The target is a DUF3168 domain-containing protein from Bradyrhizobium.

Target sequence: MSDTPVLATFPATIQLTAQHVADQIIAAFEGGSNYWIEEVTPKKGRELAKERPWYACPNVWSGDFLIEIKVQEDKAYELTPASIKTGLDYLSKQAASRIAEIVEENGDAETGDVFLQACLFGDIVYG

Starting nanobody, numbered sequentially along the chain: EVQLVESGGGLVQPGGSLRLSCAASGFTLKSYGVSWVRQAPGKGLEWIGTIEGIVHPWYNPSLKSLVTISRDNSKNTLYLQMNSLRAEDTATYYCAATENIKSARSIGALDYWGQGTTVTVSS

The two are predicted to dock like this:
């Protein structure tokens, strides 16, 4: 049992940039999420990429993107700008340390996987 | 050890279709960059298209309308569907791979090569 009372409660503002998102997507697509993703197809937003691979370009993630993610169960999910808000809501409530990893740029492939699942499902479904 | 084995080549008439296969072992297609490349007799290597890990394939713009790359992850096999074949599509077709996914579109960066399968388009 904890003997330490709450000292303070305070609000904080965390800003997530398109580069933070791109970094997590790279981590997921290039290793972290391969165990559950069958194929990724950019339906909308790839045209904003200035170089290959398209998913590494922050411009994609700051735009009106629609990315189809096909899973092993022959189902597909859509990753959209609204998905980012879903993911941040989940992480802030259930895994705030992952938000710190993203913002401080010290996460790994698992950080990317957790971020992607939180965005797509509002939960951690695989793994 | 990484291995790639192409199959499905042969003689086909102009206007015909053919599906080539590339069976991969020693790695999973989802973890590598894999490309189809061809070499017509007396010509240099020509890049056809690439699978970048789990990302949907992309293609040489000049060949995009003639070919479709697909995969069967459960068989760890890559396919090249070719339609409306012409005499100039006569070539040896290779699949080739690198673990550096982002470099797979560059022929010079492909580390592992199959032996190739020959397609002859002739009347």
């Amino acid at each position: 049992m904890s003997d330490t009372p709450v000292l303070a409660t305070f609000p904080a503002t965390i800003q997530l940039t398109a580069q933070h998102v791109a970094d997590q997507i790279i981590a997921a697509f290039e290793g972290g999420s391969n165990y559950w993703i069958e194929e990724v197809t950019p339906k909308k937003g790839r045209e904003l990429a200035k170089e290959r691979p398209w998913y590494a370009c922050p411009n994609v993630w700051s735009g009106d993107f629609l990315i189809e993610i096909k899973v092993q169960e022959d189902k597909a999910y859509e990753l959209t700008p609204a998905s980012i808000k879903t993911g941040l809501d989940y992480l802030s409530k259930q895994a705030a340390s992952r938000i710190a990893e993203i913002v401080e740029e010290n996460g790994d492939a698992e950080t990317g996987d957790v971020f992607l699942q939180a965005c797509l499902f509002g939960d951690i479904v695989y793994g | 050890e990484v291995q790639l084995v192409e199959s499905g080549g042969g003689l086909v008439q102009p206007g015909g279709s053919l599906r080539l296969s590339c069976a991969a072992s020693g790695f999973t297609l989802k973890s590598y960059g894999v490309s189809w490349v061809r070499q017509a007799p007396g010509k240099g290597l020509e890049w056809i298209g690439t699978i970048e890990g789990i990302v949907h394939p992309w293609y040489n713009p000049s060949l995009k309308s003639l070919v479709t790359i697909s995969r069967d992850n459960s068989k760890n096999t890559l396919y090249l569907q070719m339609n409306s074949l012409r005499a100039e599509d006569t070539a040896t077709y290779y699949c080739a791979a690198t673990e550096n996914i982002k470099s797979a579109r560059s022929i010079g960066a492909l580390d592992y090569w199959g032996q190739g399968t020959t397609v002859t388009v002739s009347s």

All structures here are predicted, and every effect on binding is judged from those models rather than measured.

## Design 1: positions 52 and 56

With p.Glu52Trp and p.His56Tyr, both in CDR2, the nanobody is predicted to bind far worse than the starting sequence. Originally, its Glu52 forms a salt bridge with target Arg52, while its His56 hydrogen-bonds to target Glu39, rests against Thr41 and pairs backbone to backbone with Val40. The variant cannot be placed reliably, so lost charge and added bulk are only possible causes. The start remains the parent sequence, the best design so far and the basis for the next.

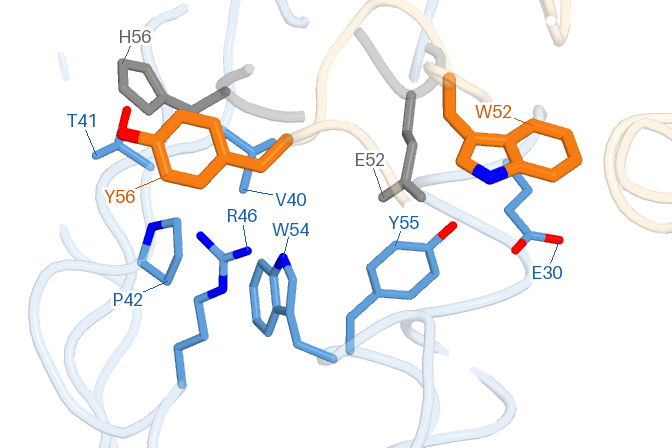
Substitutions p.Glu52Trp and p.His56Tyr near target Val40, Thr41, Trp54 and Tyr55, with old side chains gray, new ones orange and target residues blue. Dashes in these pictures mark polar contacts in a single prediction; some don't hold up in repeat predictions, and the text doesn't count them.

## Design 2: positions 54 and 105

Combining p.Ile54Met in CDR2 with p.Arg105Phe in CDR3 lowers predicted affinity. Binder Ile54 nestles among target Phe29, Asn34, Ile37 and Val40, whereas binder Arg105 has no consistent partner. Flexible methionine may fit this largely hydrophobic patch less neatly, but no dependable structure emerges, and either substitution could be responsible.

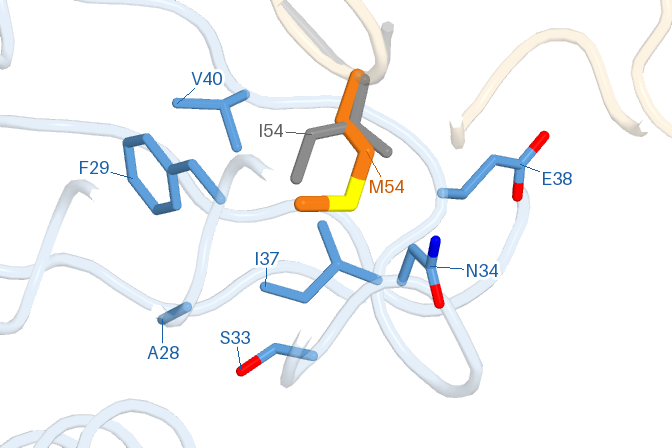
Substitution p.Ile54Met among target Phe29, Asn34, Ile37 and Val40.

## Design 3: position 56

Alone, p.His56Asp scores about level with the parent sequence and is not kept. Aspartate preserves the backbone hydrogen bond to target Val40 but leaves Glu39 and Thr41, instead touching Pro42, forming a salt bridge with Arg46 and hydrogen-bonding to Trp54. Binder Val55 trades target Trp54 for Phe29, and binder Arg71 loses its salt bridge to target Glu39. The gains and losses appear to cancel.

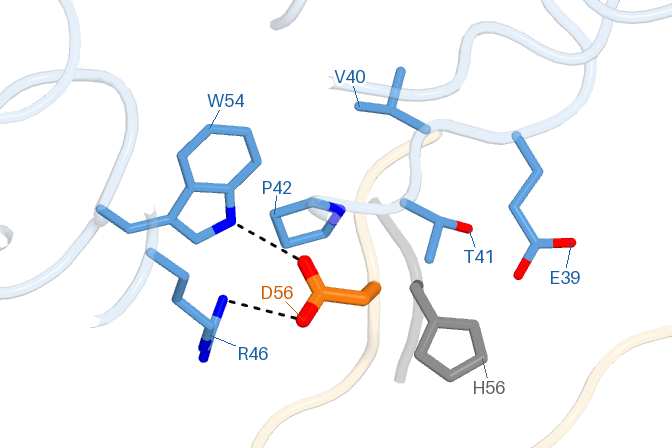
Substitution p.His56Asp with target Glu39, Val40, Pro42, Arg46 and Trp54.

## Design 4: positions 52 and 54

The pair p.Glu52Thr and p.Ile54Val scores far below the parent sequence. Threonine lacks the charge that pairs with target Arg52, and valine offers one carbon fewer to the patch around target Phe29. Both losses are plausible explanations, though the model finds no convincing way to dock this variant.

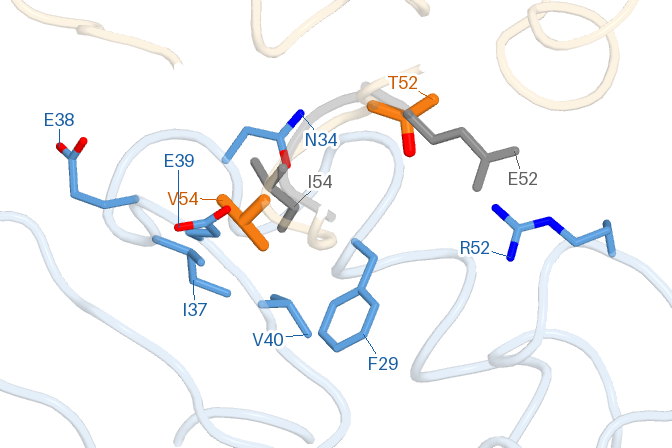
Substitutions p.Glu52Thr and p.Ile54Val, overlaid on the parent pose, near target Phe29, Ile37, Val40 and Arg52.

## Design 5: positions 52 and 102

Predicted affinity is far lower with p.Glu52Tyr and p.Lys102Met. In the parent sequence, Glu52 pairs with target Arg52, and Lys102 in CDR3 lies against target Pro53. The new arrangement is uncertain. Removing the acid at 52 again accompanies a large drop, but each time a second substitution clouds the cause.

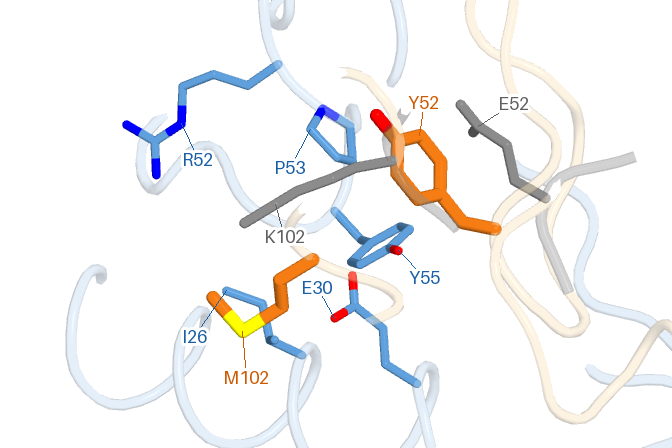
Substitutions p.Glu52Tyr and p.Lys102Met near target Glu30, Arg52, Pro53 and Tyr55.

## Design 6: positions 30 and 55

A design carrying p.Lys30Glu and p.Val55Ile is much less likely to bind, by the model. Binder Lys30, in CDR1, forms a salt bridge with target Glu38 and donates hydrogen bonds to the backbone of Asn34 and Ile37. Glutamate could not replace those side-chain interactions and might repel Glu38. Isoleucine might also crowd target Trp54 and Tyr55, where binder Val55 sits. No trustworthy pose is available to check either idea.

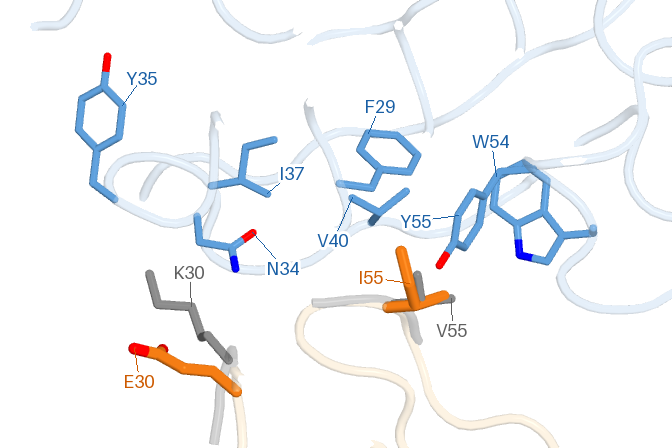
Substitutions p.Lys30Glu and p.Val55Ile with target Asn34, Ile37, Trp54 and Tyr55.

## Design 7: positions 54 and 58

Together, p.Ile54Gly and p.Trp58Tyr give a nanobody predicted to bind far worse. Glycine removes the side chain that fills the patch at target Phe29, and may loosen the backbone bond from position 54 to target Val40. Tyrosine shrinks the ring that lies against target Arg52. These are inferences from the parent sequence, as the variant's placement is unresolved.

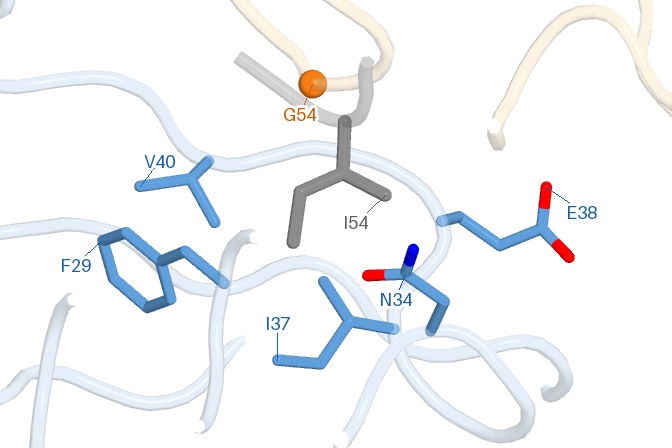
Substitution p.Ile54Gly, superimposed on the parent pose, beside target Phe29, Asn34, Ile37 and Val40.

## Design 8: position 56

With p.His56Ser, the nanobody is predicted to bind better. Serine gives up histidine's hydrogen bond to target Glu39, yet fits against Glu39 and Thr41 and retains the backbone bond to Val40. These target residues lie in a strand, and a small side chain may let CDR2 settle more comfortably alongside it. Ser56 is carried forward in the new parent sequence.

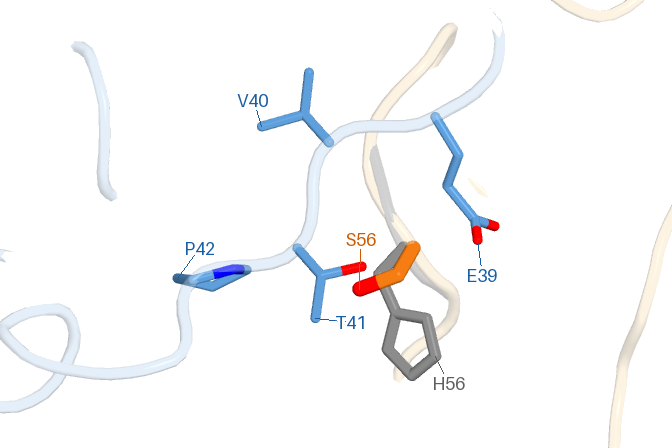
Substitution p.His56Ser beside target Glu39, Val40, Thr41 and Pro42.

## Design 9: positions 30 and 56

Introducing p.Lys30Val and p.Ser56Arg sharply lowers predicted affinity. Valine has no amino group to offer target Glu38 or the backbone of Asn34 and Ile37, while arginine puts a long side chain where serine fits beside the target strand. The complex is too uncertain to show which matters more.

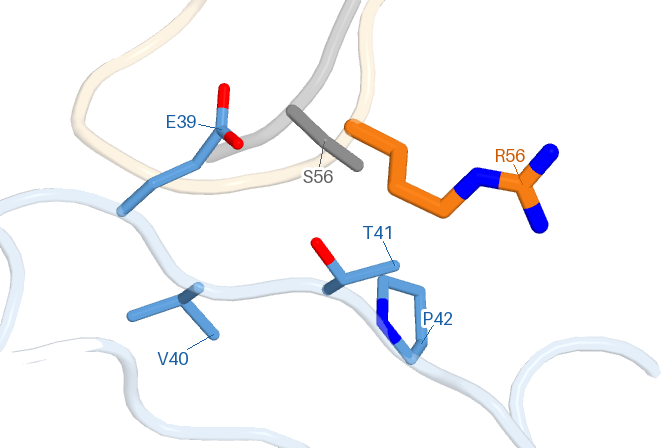
Substitution p.Ser56Arg, laid over the parent pose, near target Glu39, Val40 and Thr41.

## Design 10: position 52

The single substitution p.Glu52Ser scores below the parent sequence. The salt bridge to target Arg52 disappears, and serine finds no lasting contact in its place. Binder Lys30 also stops leaning on target Asn34, and binder Arg71 loses its bridge to target Glu39. With position 52 now isolated, the result suggests that negative charge near target Arg52 is useful.

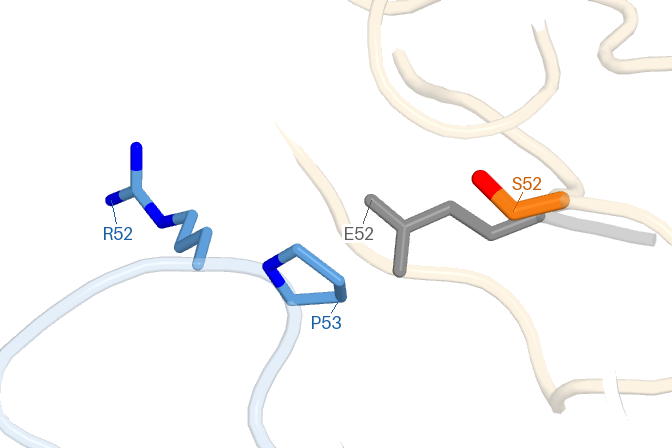
Substitution p.Glu52Ser near target Arg52 and Pro53.

## Design 11: positions 58 and 105

Predicted affinity is higher with p.Trp58Glu and p.Arg105Ser. Where tryptophan lay against target Arg52, glutamate forms a salt bridge with target Arg46. Binder Ser105 only grazes Arg52, while framework Trp47 now rests against it and binder Glu52 loses its bridge there. Adding an acid and removing a base plausibly suits these two target arginines, though neither substitution can take the credit alone. Both join the parent sequence.

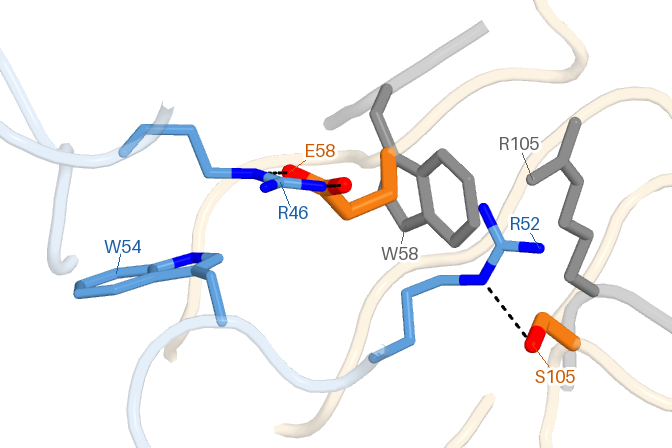
Substitutions p.Trp58Glu and p.Arg105Ser with target Arg46, Arg52 and Trp54.

## Design 12: position 102

The substitution p.Lys102Ser makes binding more likely, by the model. In the current parent sequence, lysine touches target Glu30 and Pro53, while serine keeps only Pro53. The contacts do not explain the gain, although a long, flexible side chain may be costly to confine here. Ser102 is carried forward.

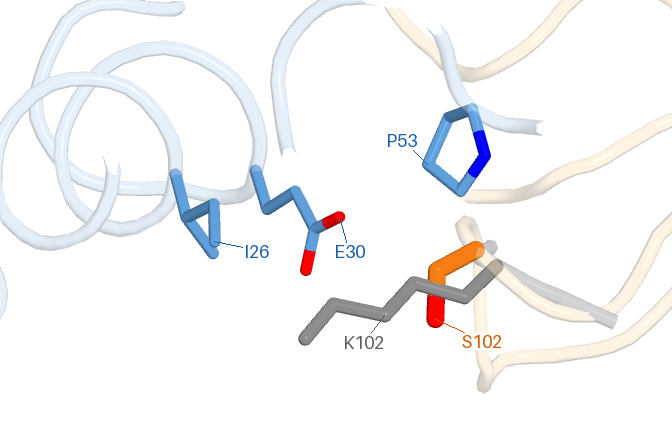
Substitution p.Lys102Ser near target Ile26, Glu30 and Pro53.

## Design 13: positions 30 and 58

With p.Lys30Asp and p.Glu58Asp, the design is predicted to bind worse. Binder Asp30 merely brushes target Asn34, losing lysine's hydrogen bonds and its bridge to Glu38. Framework Arg71 and Asn73 also lose their bonds to target Glu39 and Glu38, respectively. Binder Asp58 keeps the bridge to target Arg46 and adds one to Arg52, so position 30 is the likelier source of the decline.

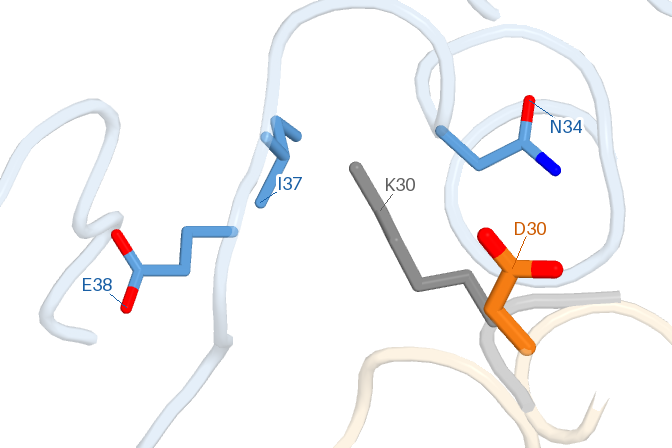
Substitution p.Lys30Asp beside target Asn34, Ile37 and Glu38.

## Design 14: positions 56 and 101

The combination of p.Ser56Pro and p.Ile101Leu scores far below the parent sequence. Proline touches target Pro42 but loses serine's hydrogen bonds to Val40 and its contacts with Glu39 and Thr41. Having no backbone amide hydrogen, proline probably breaks the pairing with this strand. In CDR3, leucine meets target Glu30 just as isoleucine does. New contacts with target Arg52, including a restored bridge from binder Glu52, do not compensate.

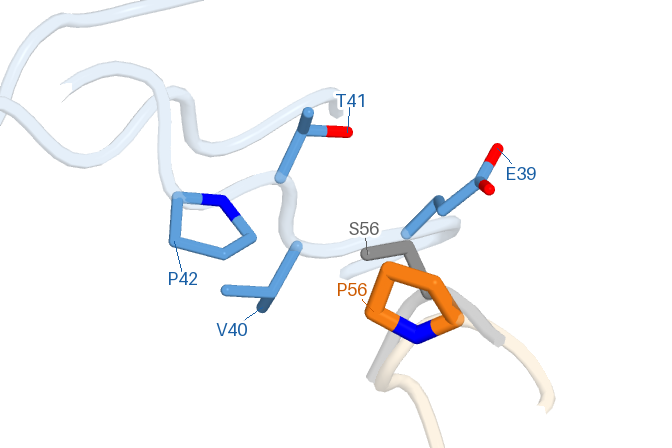
Substitution p.Ser56Pro against target Glu39, Val40, Thr41 and Pro42.

## Design 15: positions 56 and 102

Pairing p.Ser56Pro with p.Ser102Leu also gives far lower predicted affinity. Leucine keeps the contact with target Pro53 and adds Glu30, but proline again forfeits the bonds to Val40. As in the previous design, binder Trp47, Val55 and Arg71 lose their respective contacts with target Arg52, Trp54 and Glu39. The repeated pattern implicates proline, although it is not tested alone.

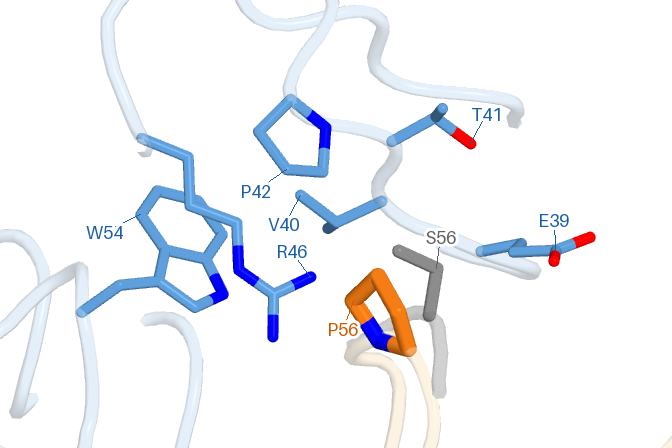
Substitution p.Ser56Pro with target Val40, Pro42, Arg46 and Trp54.

## Design 16: positions 101 and 102

The design with p.Ile101Leu and p.Ser102Gly scores above the parent sequence, and both substitutions are kept. Leucine maintains the contact with target Glu30. Glycine exchanges serine's packing against target Pro53 for glancing contacts with Glu30, Arg52, Pro53 and Tyr55. Elsewhere, binder Glu58 reaches target Trp54, and the backbone of binder Tyr59 hydrogen-bonds to target Arg52. Removing a side chain may allow a closer fit, but leucine's share is unknown.

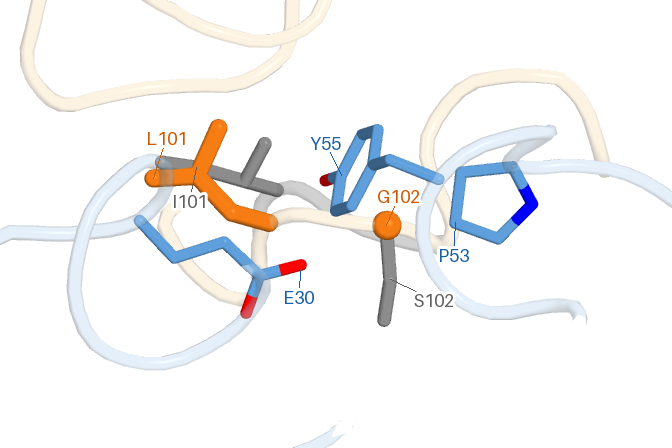
Substitutions p.Ile101Leu and p.Ser102Gly near target Glu30, Pro53 and Tyr55.

## Design 17: position 56

By the model, p.Ser56Lys leaves the nanobody less likely to bind. Lysine retains the backbone pairing with target Val40 and the contact with Thr41, but loses serine's side-chain hydrogen bond to the Val40 backbone and its fit against Glu39. Binder Arg71 swaps its bridge to target Glu39 for a hydrogen bond to the Glu38 backbone. Compactness seems more valuable here than positive charge, despite the neighboring acid.

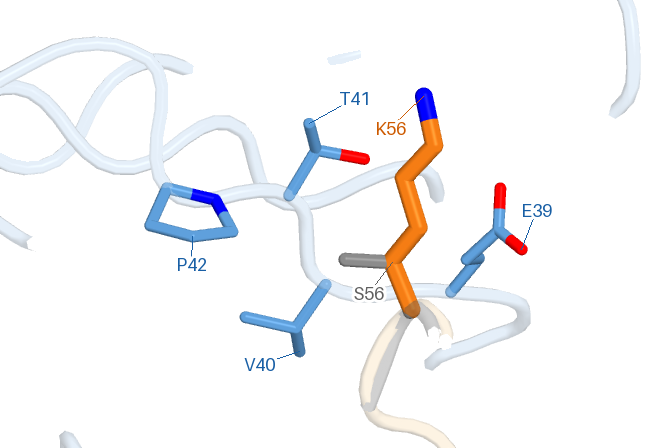
Substitution p.Ser56Lys alongside target Glu39, Val40 and Thr41.

## Design 18: position 58

With p.Glu58Asn, predicted affinity is far lower. In the parent sequence, Glu58 bridges both target Arg46 and Arg52 and lies against Trp54. Neutral, shorter asparagine manages only a hydrogen bond to Arg46, and binder Trp47 and Tyr59 lose their hold on target Arg52. The acid probably helps organize this whole corner of the interface.

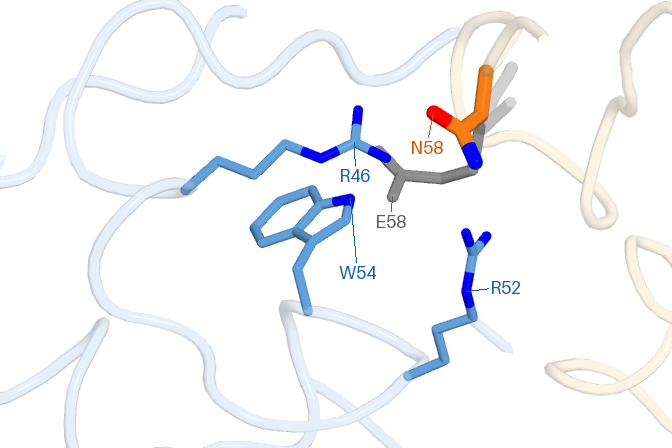
Substitution p.Glu58Asn with target Arg46, Arg52 and Trp54.

## What the predictions favor

Design 16 is the best overall and is predicted to bind far better than the start. It carries p.His56Ser, p.Trp58Glu, p.Ile101Leu, p.Lys102Gly and p.Arg105Ser, and its interface is modelled with confidence.

Final sequence: EVQLVESGGGLVQPGGSLRLSCAASGFTLKSYGVSWVRQAPGKGLEWIGTIEGIVSPEYNPSLKSLVTISRDNSKNTLYLQMNSLRAEDTATYYCAATENLGSASSIGALDYWGQGTTVTVSS

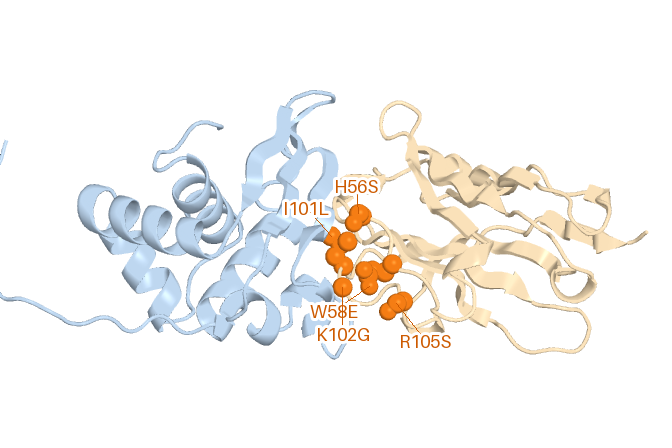
The final complex, with the target pale blue, the nanobody pale orange and side chains that differ from the start as orange spheres.

The predictions favor a binder whose CDR2 pairs with the target strand, using the backbones of positions 54 and 56 to hold target Val40. Hydrophobic binder Ile54 and Val55 cover target Phe29, Ile37, Trp54 and Tyr55, although neither is varied alone. At position 56, small, hydrogen-bonding serine does best of the residues tried.

On either side, the models favor complementary charges. Binder Lys30, Arg71 and Asn73 engage the acidic target pair Glu38 and Glu39, while binder Glu58 holds target Arg46 and Arg52, with binder Trp47 and Tyr59 supporting the latter. Binder Glu52 seems worth retaining, though its salt bridge is absent from the final model. In CDR3, the favored combination is an aliphatic residue at 101 against target Glu30, with small, uncharged residues at 102 and 105.

The predictions argue against lysine at 56, asparagine in place of the acid at 58, and serine at 52. With less certainty, because the evidence comes from paired substitutions, they also discourage proline or other bulky residues at 56, trimming Ile54, and removing the positive charge at 30.